Varying a helical minibinder against a Gordonia MarR family regulator

The surface that this binder covers is built mostly from helices, with an adjoining loop. One part is hydrophobic and centred on a tryptophan, while another is polar and carries arginines. It belongs to a putative MarR family transcriptional regulator from Gordonia.

Target sequence: MAITLATTIVAVSVSGEVMSTVHEDSGRTLSDSEREVWRSFVNGGWALLAAVNAQLSTRGVTQADFRVLEVLADSRERSISELSDTVHIRVSTMSRQVGRLVDDGSLERVENHADGRQRFVRITDHGLEVFAGYARIRDDLICRLVIDPLTPEEFRTLGEAFRKISDRIADSAIESAD

Starting binder, 71 residues: SLLEQYRGVYQDVAGQAVRDNPDLTEKQRTAVNNDLMDRALQLQANGISPAEARKDLQKFAKKLIEEIHAQ

Backbone model:
């Protein structure tokens, strides 16, 4: 959850910052103080992701690998196309990533699947152990890097803030879809 | 700082890729940005300098875009 939120913060801020640099002035810009706070969000998110990814590299698991294992730990079995859509990674990148995870025994290919036109994979018992080990490392880093430097109130407020943002984005998507 | 430099490199490369390819759908832009982010984090974990990472990411972005256009 917290690493997924950090990934979202960095992805949204980078995507949003990229979009704002290609245009258009809606007549509204961030104040200096708002920009400073936003920069802290982006820097903190990147720092957290970098710290987690660096620690996991010593075990041969990347953050990208974790996202795949996490999806399959929950759903057990997915096609490469479904994984690509869920993780928001290109199919060709997902296929190579899955190949590595199959080679190391964390995933296995599903034979004789009812939809034979798609390639399905599922997580192995070894993959579940890898995922559990990653989750422990990530939780430890979240505790040390996020929980400990914040008061319980600051952490709760952060969670409430992201819930409000998530609700706003969901409402906007419904409006745009109409 | 080195951390800020890496984030900046990623943002620069991702931004250029989007600006150069306005035909990408929102889904395609998101996937390209996420692929670039994952690669940047991996390069950083491997101790690659920001300057070398920029070159790698630029080449990788070009490859990603070519693959999209080939489909």

All structures and binding effects described here are computed rather than measured.

Binder helix 1 lies against target V14, V42, N43 and W46. Helix 2 reaches from the target loop carrying H88, I89 and R90 to target W46 and N53, and helix 3 also meets target R90. Each trial modifies the best design so far, called the current lead, and is compared with it.

Trial 1 makes the mutation A40K in helix 2, where alanine rests against target W46. Applied to this binder, it is predicted to yield much looser binding, and the starting design stays. No reliable bound arrangement emerges, probably because a long, charged side chain fits poorly so close to the indole ring.

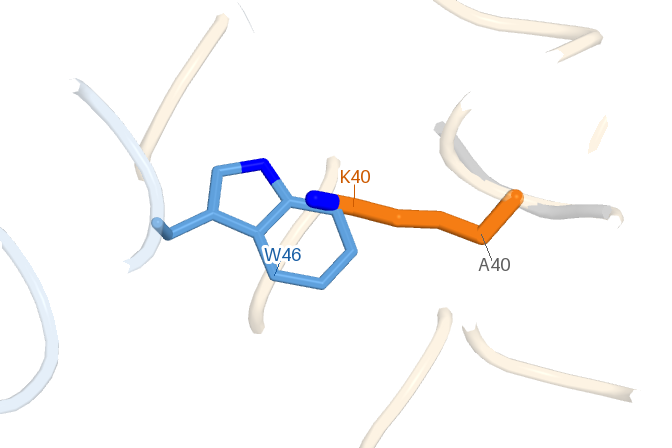
A40K is overlaid on the earlier design's pose, with the old side chain in gray, the new one in orange and target W46 in blue. Only one of the repeated predictions is pictured each time, with dashes for its possible hydrogen bonds; the text follows the consensus of the predictions, so the two can differ.

Trial 2 introduces I68R in helix 3, where isoleucine lies against target R90. The mutation reduces predicted binding and is dropped. The arginine finds no lasting partner, and binder N34 and D35 lose their hydrogen bonds to target H88 and T93, respectively. A positive charge beside target R90 may unsettle this region.

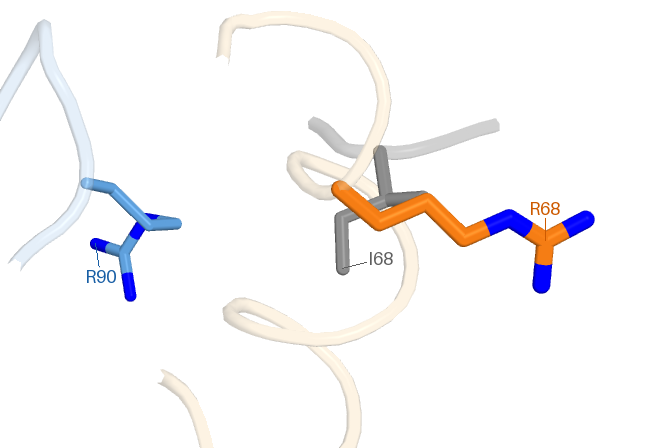
I68R is shown with target R90.

Trial 3 tests D35E in helix 2. The aspartate touches target I89, R90 and T93, hydrogen bonding to T93 and the R90 backbone. In this variant, modelled recognition of the target is far better, and it becomes the current lead. Glutamate keeps the same partners, while binder Q42 gains a hydrogen bond to target S57 and binder L64 leaves target R90. The contacts hardly explain so large a gain, though the extra methylene may let the carboxylate reach its partners with less strain.

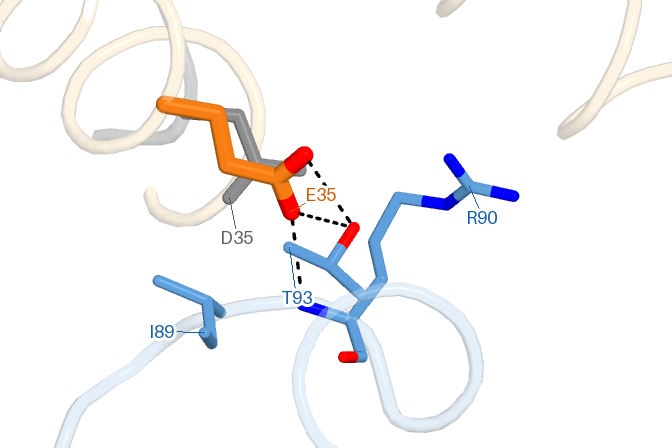
D35E is shown with target I89, R90 and T93.

Trial 4 combines A31M and L41R in helix 2. The alanine touches target I89, and the leucine nestles among target W46, L49, A50 and N53. The pair is expected to yield a far looser binder and is discarded. The complex has no dependable pose. Burying a charge in the leucine's largely nonpolar site is a plausible cause, but the methionine may contribute.

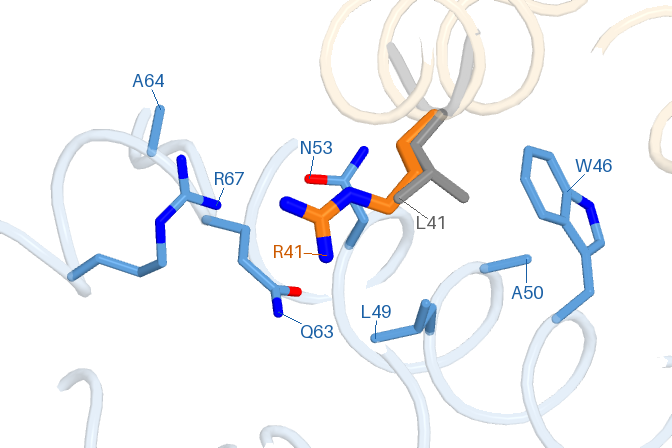
L41R is overlaid on the earlier pose among target residues including W46, L49, A50 and N53.

Trial 5 places N33K in helix 2, where asparagine contacts target V14. The mutation sharply reduces computed binding and is not kept. The binder's placement becomes uncertain, perhaps because lysine's length and charge are hard to accommodate beside the valine.

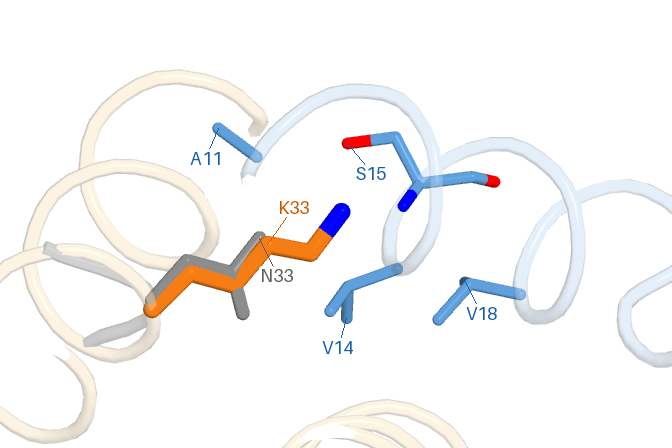
N33K is overlaid on the earlier pose near target A11, V14, S15 and V18.

Trial 6 pairs A40R with E67K. The alanine sits on target W46, and the helix 3 glutamate forms a salt bridge with target R90. Predicted recognition is far poorer, so the current lead stands. No convincing pose is found. Arginine could crowd the tryptophan, as lysine may have in trial 1, and the charge reversal could repel target R90. The two effects cannot be separated here.

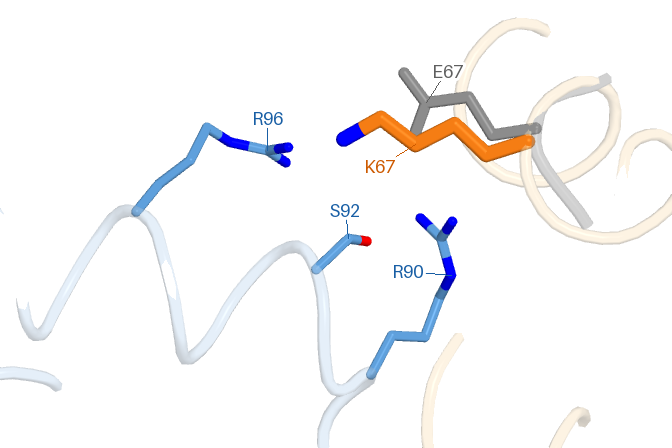
E67K is overlaid on the earlier pose near target R90, S92 and R96.

Trial 7 joins R7E in helix 1 with A31Y in helix 2. The arginine lies across target V42, N43 and W46 and hydrogen bonds to N43, while the alanine touches target I89. Together they yield a much looser binder in the prediction, and neither is retained. Without a trustworthy pose the cause is unclear: a carboxylate may suit the hydrophobic patch poorly, or tyrosine may be too bulky beside the loop.

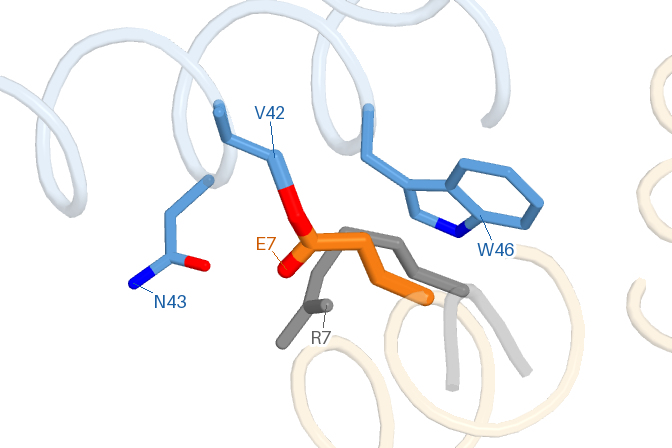
R7E is shown with target V42, N43 and W46.

Trial 8 makes A45L in helix 2, where alanine only grazes target N53, A54 and S57. The mutation reduces modelled binding and is set aside. Leucine does reach target A54, but binder L41 loses its packing and backbone hydrogen bond with target N53, and binder Q42 loses its bond to target S57. The larger side chain seems to prop the helices apart.

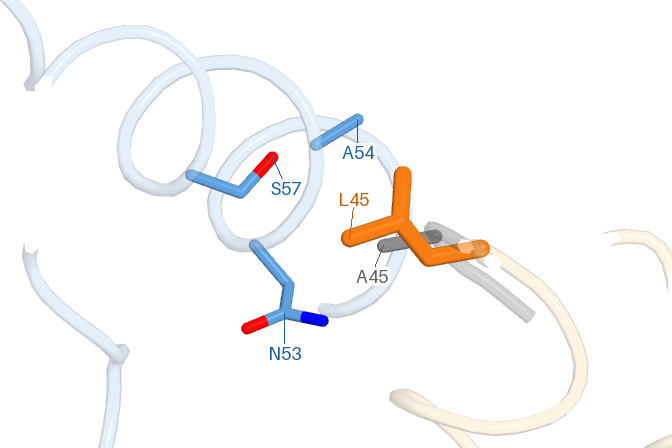
A45L is shown with target N53, A54 and S57.

Trial 9 combines R7L, at the arginine covering target V42, N43 and W46, with K27H, at a helix 2 lysine that forms a salt bridge with target D85. Predicted recognition is better, and both mutations join D35E in the current lead. Leucine covers the same residues without the hydrogen bond, and histidine makes no persistent contact. A nonpolar side chain on a mostly nonpolar patch is the likelier source of the gain, although neither mutation is tested alone.

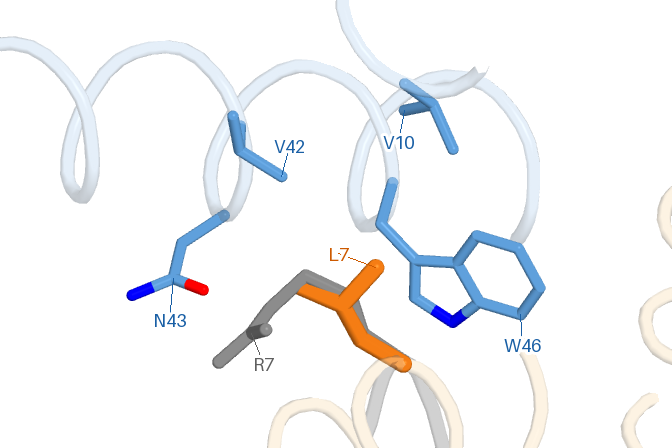
R7L is shown with target V10, V42, N43 and W46.

Trial 10 tests Q42E in helix 2, where glutamine now brushes target N53 and T62. It yields a binder computed to be roughly equivalent to the current lead, so glutamine stays. Glutamate settles against target T62 but forms no salt bridge, which may be why the added charge matters little.

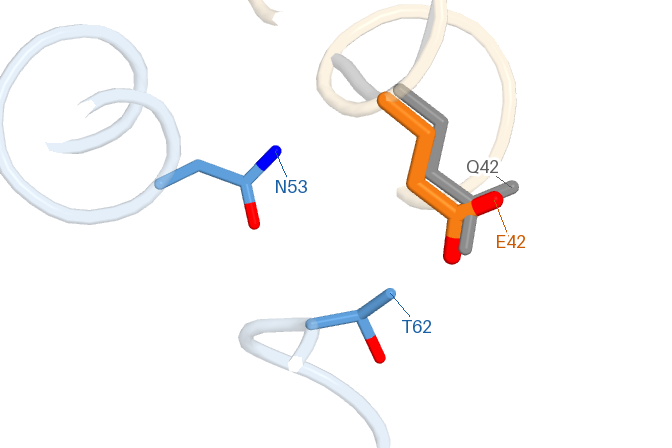
Q42E is shown with target N53 and T62.

Trial 11 introduces N33A, at an asparagine now only lightly touching target A11, V14 and S15. The mutation leaves predicted binding essentially unaltered and is not adopted. Alanine just reaches target A11. Taken with trial 5, this suggests that the position tolerates a smaller side chain much more readily than a long, charged one.

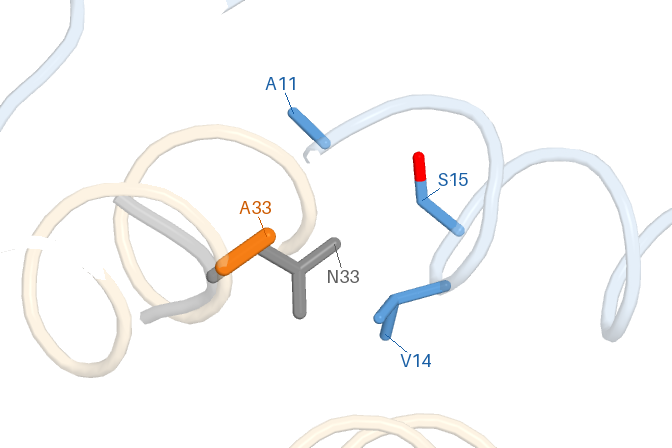
N33A is shown with target A11, V14 and S15.

Trial 12 couples Q11V in helix 1 with M37D in helix 2. The glutamine hydrogen bonds to target S13, and the methionine lies against target T7, V10 and A11. Modelled recognition is far poorer, and both are rejected. Valine only skims target V14 and E17. Aspartate hydrogen bonds to target W46, but binder Y10 and A40 lose contact with that ring, and binder A14 leaves target V14. Lost hydrophobic packing and the missing bond to serine may both matter.

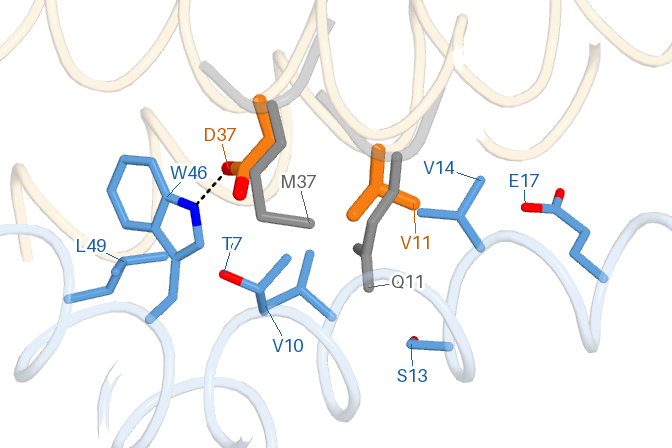
M37D and Q11V are shown with target residues including T7, V10, S13, V14 and W46.

Trial 13 makes Q11F alone, again replacing the glutamine bonded to target S13. It is predicted to yield a far looser binder, leaving the current lead in place. The ring contacts target S13, V14 and V42, and binder N33 and M37 gain packing, yet binder Y6 comes away from target W46. The added contacts apparently cannot repay that shift and the lost hydrogen bond.

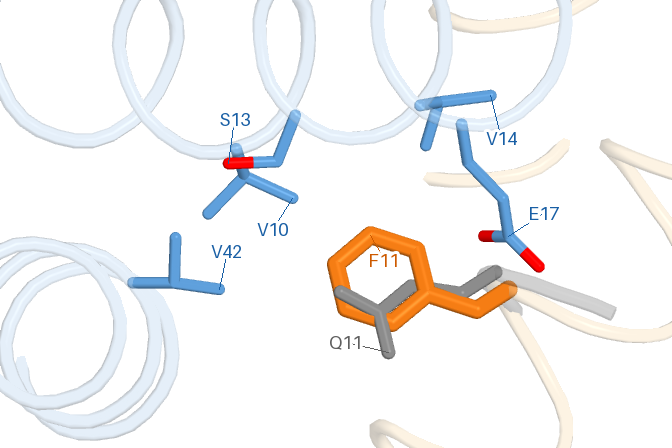
Q11F is shown with target V10, S13, V14, E17 and V42.

Trial 14 tests L41V, at the leucine lodged among target W46, L49, A50 and N53. The mutation reduces expected binding, and leucine is kept. Valine retains target W46 and N53 but misses L49 and A50, although binder Q42 gains a hydrogen bond to target N53. Hydrophobic character alone seems insufficient without leucine's reach.

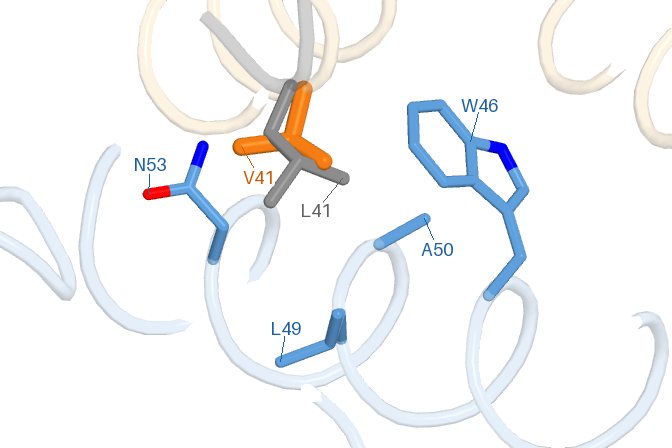
L41V is shown with target W46, L49, A50 and N53.

Trial 15 places V18L in binder helix 1, where valine has no consistent contact with the target. Computed recognition is better, and the variant becomes the current lead. Leucine just touches target V14. Binder N33 gains packing against that valine and a hydrogen bond to the backbone of target A11, while binder L41 loses its backbone bond to target N53. The benefit may be indirect, arising from a small change in how the helices sit.

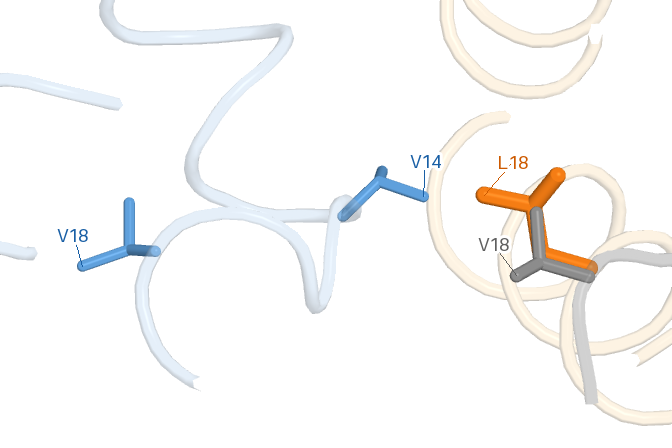
Binder mutation V18L is shown with target V14 and V18.

The best design overall carries R7L, V18L, K27H and D35E, and is predicted to bind far better than the start, with a confidently modelled interface.

Its sequence: SLLEQYLGVYQDVAGQALRDNPDLTEHQRTAVNNELMDRALQLQANGISPAEARKDLQKFAKKLIEEIHAQ

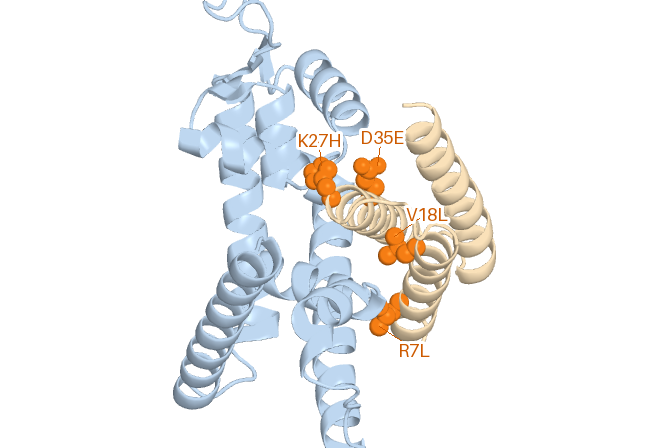
The final complex is shown with the target in pale blue, the binder in pale orange and the side chains that differ from the start as orange spheres.

On this target, the predictions favor close, largely nonpolar packing around target W46 and V10. In the binder, that means tyrosines at 6 and 10, leucines at 7 and 41, methionine at 37, and small alanines at 40 and 45. Near target S13 and V14, they favor glutamine at binder position 11, leucine at 18 and a compact, neutral residue at 33.

The target's polar region is best met by acidic side chains: binder E35, in preference to aspartate, at target R90 and T93, binder D38 at target R67, and binder E67 at target R90 and R96. Binder position 42 accepts glutamine or glutamate, and the salt bridge from position 27 appears dispensable, at least alongside R7L. The predictions argue against lysine at binder positions 33 or 40, arginine at 68, phenylalanine at 11, extra bulk at 45 and a shorter side chain at 41. Less certainly, since these come only from paired mutations, they also disfavor large residues at 31, acids at 7 or 37, and positive charge at 41 or 67.